Nanobody variants against an AlpA family phage regulatory protein

The starting design was a 119-residue nanobody that lay across helices and loops of an AlpA family phage regulatory protein from Lactiplantibacillus, using its framework and two binding loops, CDR2 and CDR3. Every structure and outcome here was computed, and none was measured in an assay.

Target sequence: MQVVSIKKNPKYQAGGQPKKWLKGVELAAEWNVSPSTISNLARREDFPLPSDVALGARQYNWAEVSRWRAEENKRKQDRRK

Starting nanobody: QWQLVESGGGLVQAGGSLRLSCTASGFTREILIMGWYRQTAGNEREWVAFIYSNGDTLYADSVKGRFTISRDNAKNTVYLQMNSLKPEDTAVYYCATRVASSGGNNRYWGQGTPVTVSS

Computed backbone of the complex, before any changes:
């Protein structure tokens, strides 16, 4: 019986979660929306999607945007009432 | 040059209260979100609360009902009223702003103010 050793990647994403920091296109893919939708959410005046710039690129913190999305969904549901 | 000036941290007994303040100056674009994060040694900064320019607020579950975030838009100042403090609230608290930019919004950090809650 042969044992295969898999070395841990330093950038490994634990538990199948998305990367901790995502580019706009990666977040768009996660949420099944267009990249322009992501940038529009980050630019809007009302309840903007939080973003950051690191190493010259715009990035999105997965934990923050996930919490933002949960609250945005609640806001949309409340407005429909 | 922009500045974030934090104050209000210190030592407090469990069950006590503290009020943190942070004043923003020198930003040339609209400050869309003001907020607070906290950090314990060896861990990443944890989101605590946001307040938007229209007054909407968001809180992390761990502080909801105990902390209140508020904002004075005329002074570009954000406050965090921390009540019913627990030893688990011990951390360095960071003010942060998110400022409008051409591609979205950009986050800027304060220097941090330590809060210690003793049992």
């Amino acid at each position: 019986m042969q044992v295969v050793s898999i070395k841990k990647n330093p950038k490994y994403q634990a538990g199948g979660q998305p990367k901790k920091w995502l580019k706009g296109v990666e977040l768009a893919a996660e949420w099944n929306v267009s990249p322009s939708t992501i940038s529009n959410l980050a630019r809007r005046e009302d309840f903007p999607l939080p973003s950051d710039v690191a190493l010259g690129a715009r990035q999105y913190n997965w934990a923050e945007v996930s919490r933002w999305r949960a609250e945005e969904n609640k806001r949309k549901q409340d407005r429909r009432k | 040059q922009w500045q974030l000036v934090e104050s209000g941290g210190g030592l407090v007994q469990a069950g006590g209260s503290l009020r943190l303040s942070c004043t923003a100056s020198g930003f040339t674009r609209e400050i869309l979100i003001m907020g607070w994060y906290r950090q314990t040694a060896g861990n990443e900064r944890e989101w605590v609360a946001f307040i938007y320019s229209n007054g909407d607020t968001l809180y992390a579950d761990s502080v909801k009902g105990r902390f209140t975030i508020s904002r004075d838009n005329a002074k570009n100042t954000v406050y965090l009223q921390m009540n019913s403090l627990k030893p688990e609230d011990t951390a360095v608290y960071y003010c942060a702003t998110r400022v409008a930019s051409s591609g979205g919004n950009n986050r800027y950090w304060g220097q941090g103010t330590p809060v210690t809650v003793s049992s």

Numbering runs sequentially along each chain, without an antibody scheme. The binder's Y37, R98 and R107 converged on target E64, and R107 also paired with target D52. Binder Y52 rested on target F47 and P48, while the framework's W47 and E44 met target R67 and K20. Each candidate was built from the best design so far, called the reference, and compared with it. All substitutions were in the binder.

The first candidate was I33T+R98Y. I33 in CDR1 had grazed target P48, while R98 in CDR3 lay against target P50, hydrogen-bonded to the S51 backbone and paired with E64. The candidate was predicted to bind more weakly. It had no reliable pose, so neither substitution could be singled out as the cause.

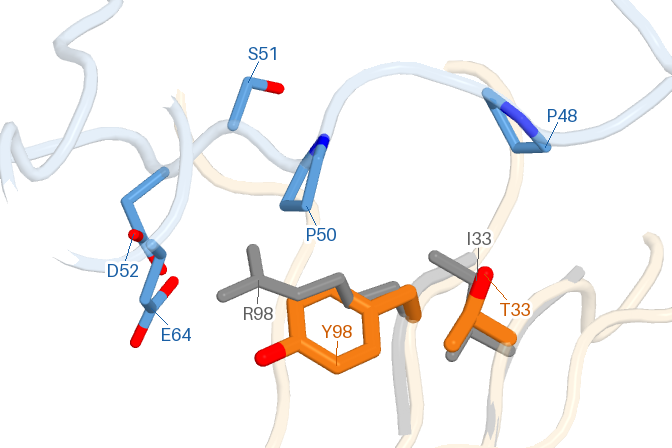
I33T+R98Y laid onto the earlier pose near target P48, P50, S51 and E64, with old side chains gray, new ones orange and target residues blue. The close-ups each come from a single predicted structure, whose polar contacts are dashed; the discussion ignores those that don't recur across predictions.

E30K+S102P changed a CDR1 residue and a CDR3 residue, neither in consistent contact with the target. This pair was superior by the score and became the reference. K30 formed a salt bridge with target E45, binder L32 settled against that same glutamate, and P102 brushed target R43. Reversing a negative charge near E45 may have helped, as may stiffening CDR3 with proline, but the effects were not separated.

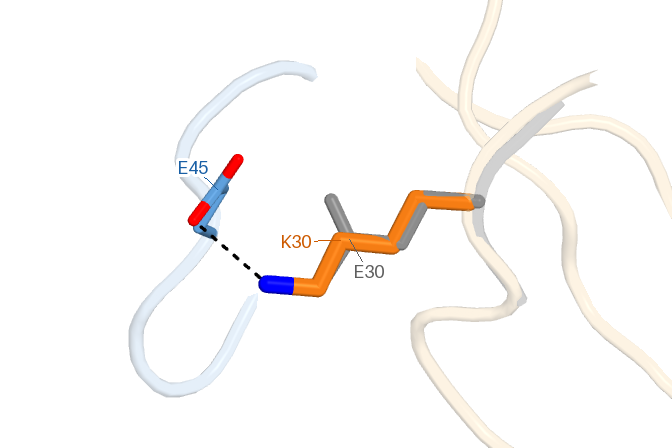
E30K beside target E45.

N106H replaced a CDR3 asparagine that hydrogen-bonded to target R58. Predicted binding was essentially unchanged, and the reference stayed. Histidine found no stable partner and CDR1 lost contacts, including the K30 salt bridge. Binder W47 and L58 gained packing along the target's A63, E64 and R67, which perhaps compensated.

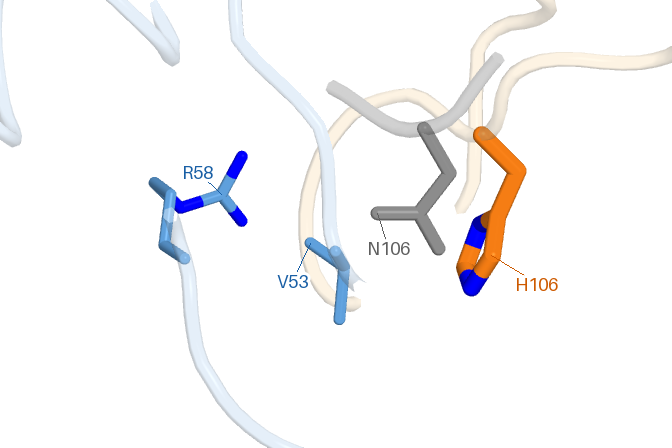
N106H with target V53 and R58.

S101G removed another CDR3 side chain that hydrogen-bonded to target R58. It came out about level by the score and was not kept. The bond disappeared while binder I33, W47 and L58 gained packing, suggesting that this serine was dispensable.

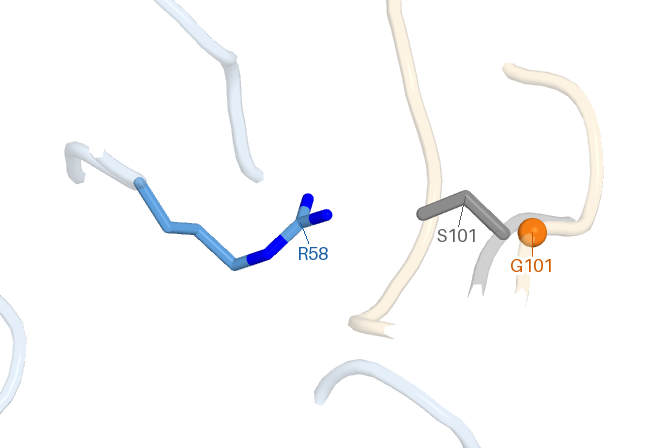
S101G near target R58.

R107Y put tyrosine in place of the CDR3 arginine that lay against target D52 and formed salt bridges with D52 and E64. The candidate was predicted to bind far more weakly and could not be placed reliably on the target. The likely reason was that a neutral ring could not satisfy the carboxylates as a positively charged guanidinium group had.

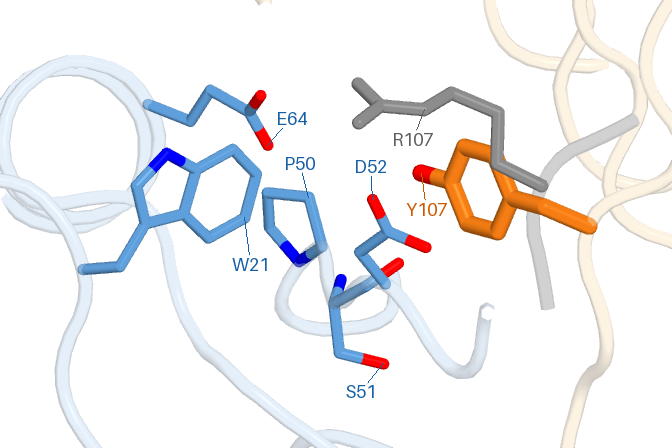
R107Y with target W21, D52 and E64.

In G103W+N106D, both original CDR3 residues hydrogen-bonded to target R58, the glycine through its backbone. The prediction hardly moved, so the reference held. W103 preserved the backbone bond and D106 made a salt bridge with R58, while binder L32 lost its packing on target E45. An added charge pair may earn little when both partners must shed water to form it.

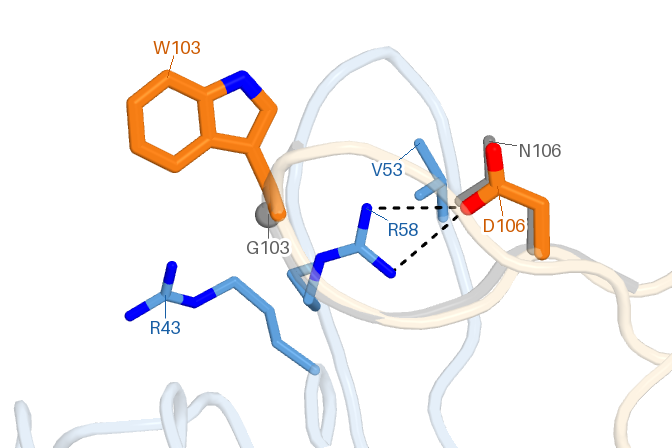
G103W+N106D near target R43, V53 and R58.

K30Y+S101W placed aromatic rings where lysine had paired with target E45 and serine had bonded to target R58. By the score, this candidate was far inferior. No dependable pose emerged to explain why. Other candidates had lost either contact at little cost, so the added bulk was a possible cause, though at which position was unclear.

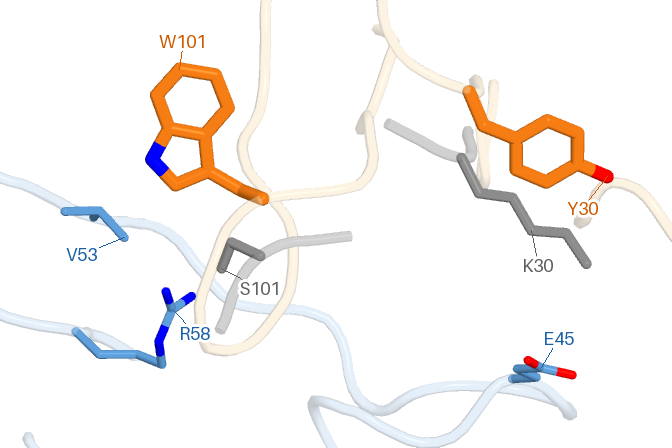
K30Y+S101W with target E45, V53 and R58.

L58H+G104T altered a CDR2 leucine resting on target F47 and E71, and a CDR3 glycine that skimmed target A42, R43, S51 and R58. Much weaker binding was predicted, with no trustworthy pose. Polar histidine may have suited the leucine's site poorly, or branched threonine may have strained the loop.

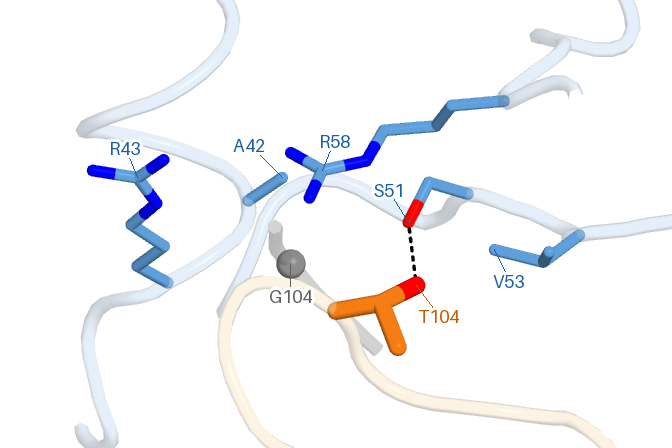
G104T among target A42, R43, S51 and R58.

D56I exchanged a CDR2 aspartate, salt-bridged to target R75, for a hydrophobic residue. It was predicted to bind more tightly and became the reference. I56 nestled against target F47, E71 and R75, and binder W47 gained packing on target A63 and E64. The phenylalanine ring and the carbon stems of the charged residues apparently offered a surface better served by nonpolar contact than by a charge pair.

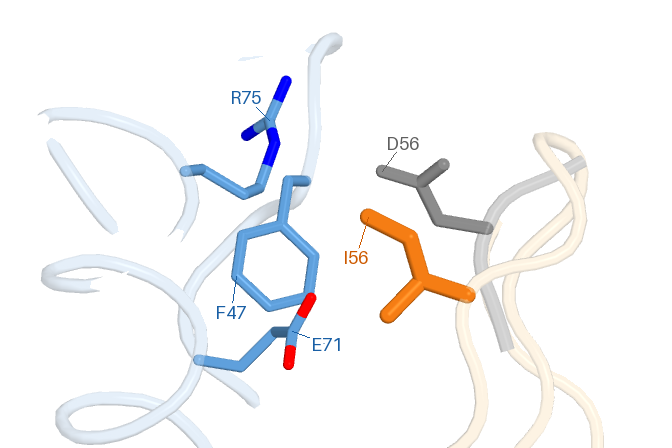
D56I with target F47, E71 and R75.

I56L+Y59L reshaped that isoleucine, seated on target F47, E71 and R75, and replaced a CDR2 tyrosine at the edge of target R67. The pair was inferior by the score. L56 still reached F47 and E71 but no longer R75, while L59 remained marginal. Isoleucine's branching may have fitted better, although losing the tyrosine could also have mattered.

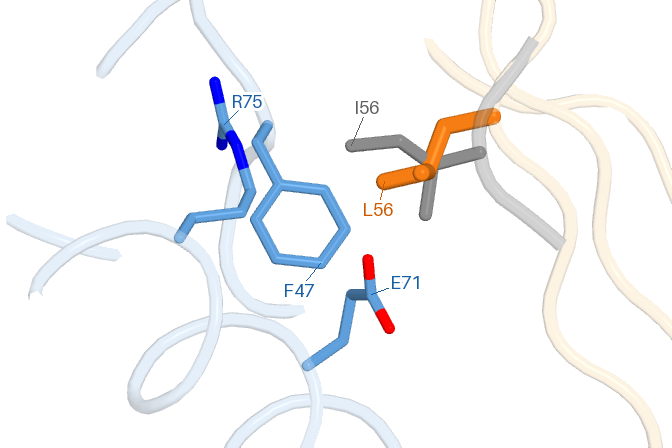
I56L beside target F47, E71 and R75.

L58D introduced a charge where the CDR2 leucine now lay among target F47, R67, W68 and E71. The candidate was predicted to bind more weakly. Aspartate gained a salt bridge with R67 but gave up the leucine's packing, probably a poor trade on this partly aromatic surface.

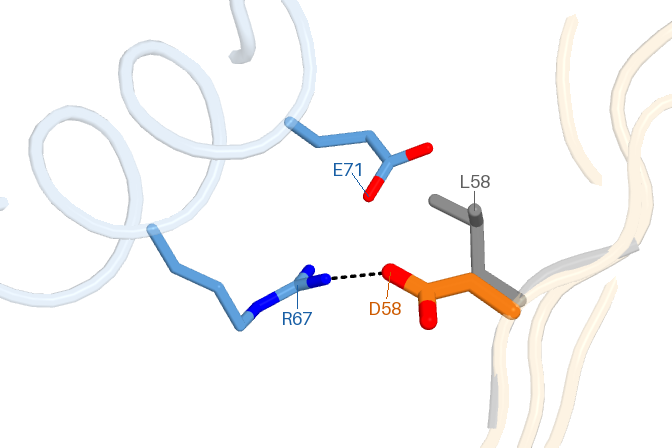
L58D near target R67 and E71, with the old binder laid onto the new pose.

L32V shortened a CDR1 side chain in contact with target P48. The result was roughly a tie by the score, and leucine stayed. Valine reached the same proline, so the smaller hydrophobic group seemed sufficient.

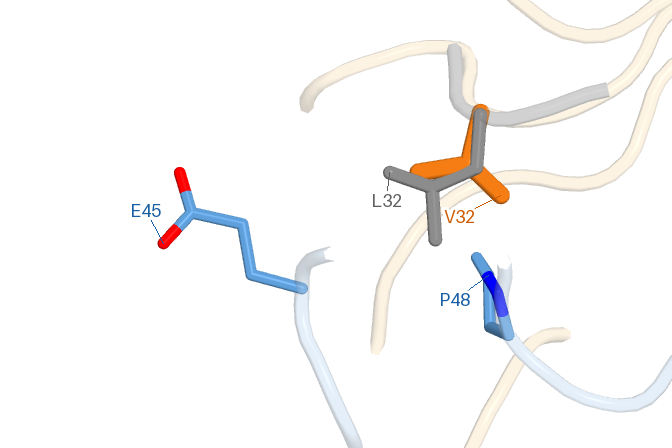
L32V with target E45 and P48.

P102E+G103D added acids to CDR3, where proline had brushed target R43 and the glycine backbone had bonded to target R58. Predicted binding remained much the same, and neither was kept. E102 stayed at the fringe of R43, while D103 retained the backbone bond and added a salt bridge. Again, pairing a charge with R58 brought no evident benefit.

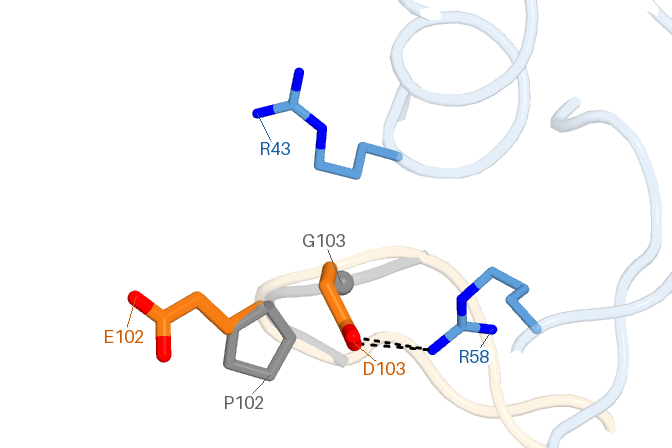
P102E+G103D near target R43 and R58.

G103R+N105S changed the same glycine, bonded to target R58, along with a CDR3 asparagine whose hydrogen bonds reached target A42, L49, S51 and R58. This candidate was comparable to the reference by the score and did not replace it. R103 kept the backbone bond, but S105 only grazed target S51 and V53. The contacts did not explain why losing that network cost so little.

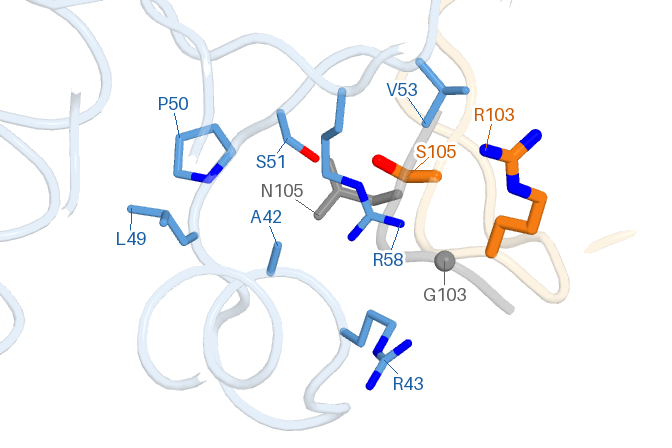
G103R+N105S among target A42, L49, S51, V53 and R58.

G103Y+N105S removed that asparagine again, this time with tyrosine replacing the glycine at target R58. Predicted affinity was little changed, leaving the reference in place. S105 made only glancing contacts and binder N106 lost its bond to R58, but Y103 held on through its backbone. A main-chain bond needs no particular side chain, which probably explained the tolerance of position 103.

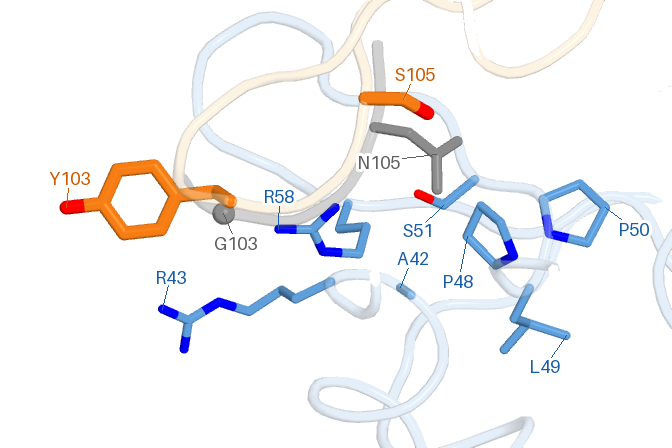
G103Y+N105S with target A42, L49, S51 and R58.

Y52L+S101Y replaced the CDR2 tyrosine that covered target F47 and P48 and bonded to the P48 backbone, plus a serine now only just reaching target R58. The score was about even, and the pair was set aside. L52 retained only F47, while Y101 leaned on target V53 and CDR1 gained packing on target E45. Gains and losses may have cancelled.

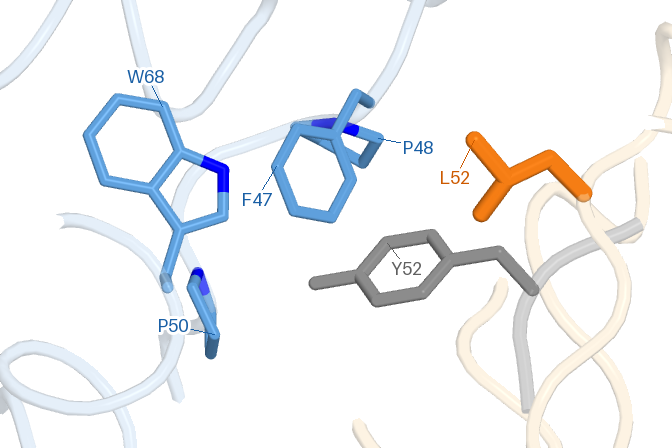
Y52L near target F47, P48, P50 and W68.

N54P put proline at a CDR2 position in faint contact with target D46. It made no appreciable difference to predicted binding and was not adopted. Proline had no lasting partner, although the backbone of binder R45 gained a bond to target K20. The asparagine had probably contributed little.

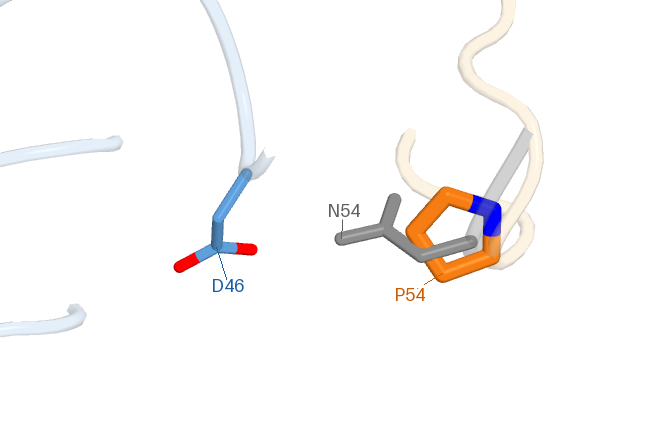
N54P beside target D46.

R98W+G104Y brought large rings into CDR3. R98 had engaged target P50, the S51 backbone and E64, while G104 had skimmed target A42, R43 and R58. The candidate was predicted to bind more tightly and became the reference. W98 kept the bond to S51 without the salt bridge, and Y104 spread across target S39, A42, R43 and R58. That broader packing plausibly outweighed the losses, which included the salt bridge from binder K30 and the backbone bond from G103, but neither substitution was tested alone.

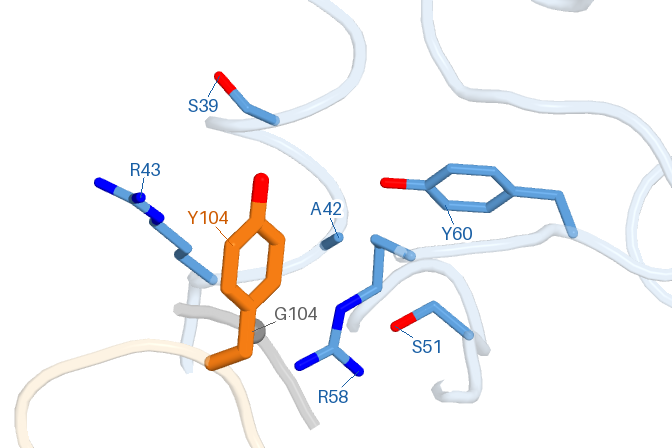
G104Y among target S39, A42, R43 and R58.

The best design of the series therefore carried E30K+D56I+R98W+S102P+G104Y. It was far superior to the start by the score, and its interface was modelled with confidence.

Final nanobody: QWQLVESGGGLVQAGGSLRLSCTASGFTRKILIMGWYRQTAGNEREWVAFIYSNGITLYADSVKGRFTISRDNAKNTVYLQMNSLKPEDTAVYYCATWVASPGYNNRYWGQGTPVTVSS

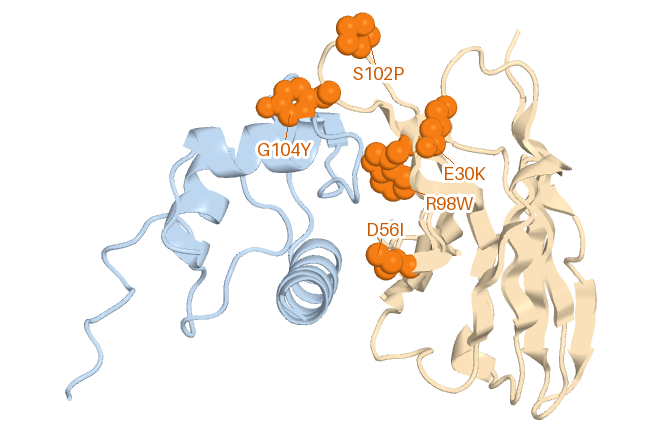
The final complex, with the target pale blue, the binder pale orange and side chains that differ from the start as orange spheres.

Overall, the predictions favored hydrophobic CDR2 side chains over the target's F47, W68 and the stems of R67, E71 and R75, specifically isoleucine at binder position 56 and leucine at 58. In CDR3 they favored arginine at 107 facing target D52 and, taken as a pair, tryptophan at 98 bonding to target S51 and tyrosine at 104 covering the helix around target A42. K30 and P102 were likewise favored together. Binder Y37, E44, W47, F50 and D61 supported the interface around target K20, E64 and R67, but were never varied.

The predictions tolerated varied side chains at binder position 103 and gave no clear reward for extra salt bridges to target R58. They argued against aspartate at 56 or 58 and the pairs I33T+R98Y and I56L+Y59L, and most strongly against K30Y+S101W, L58H+G104T and trading the positive charge at 107 for tyrosine.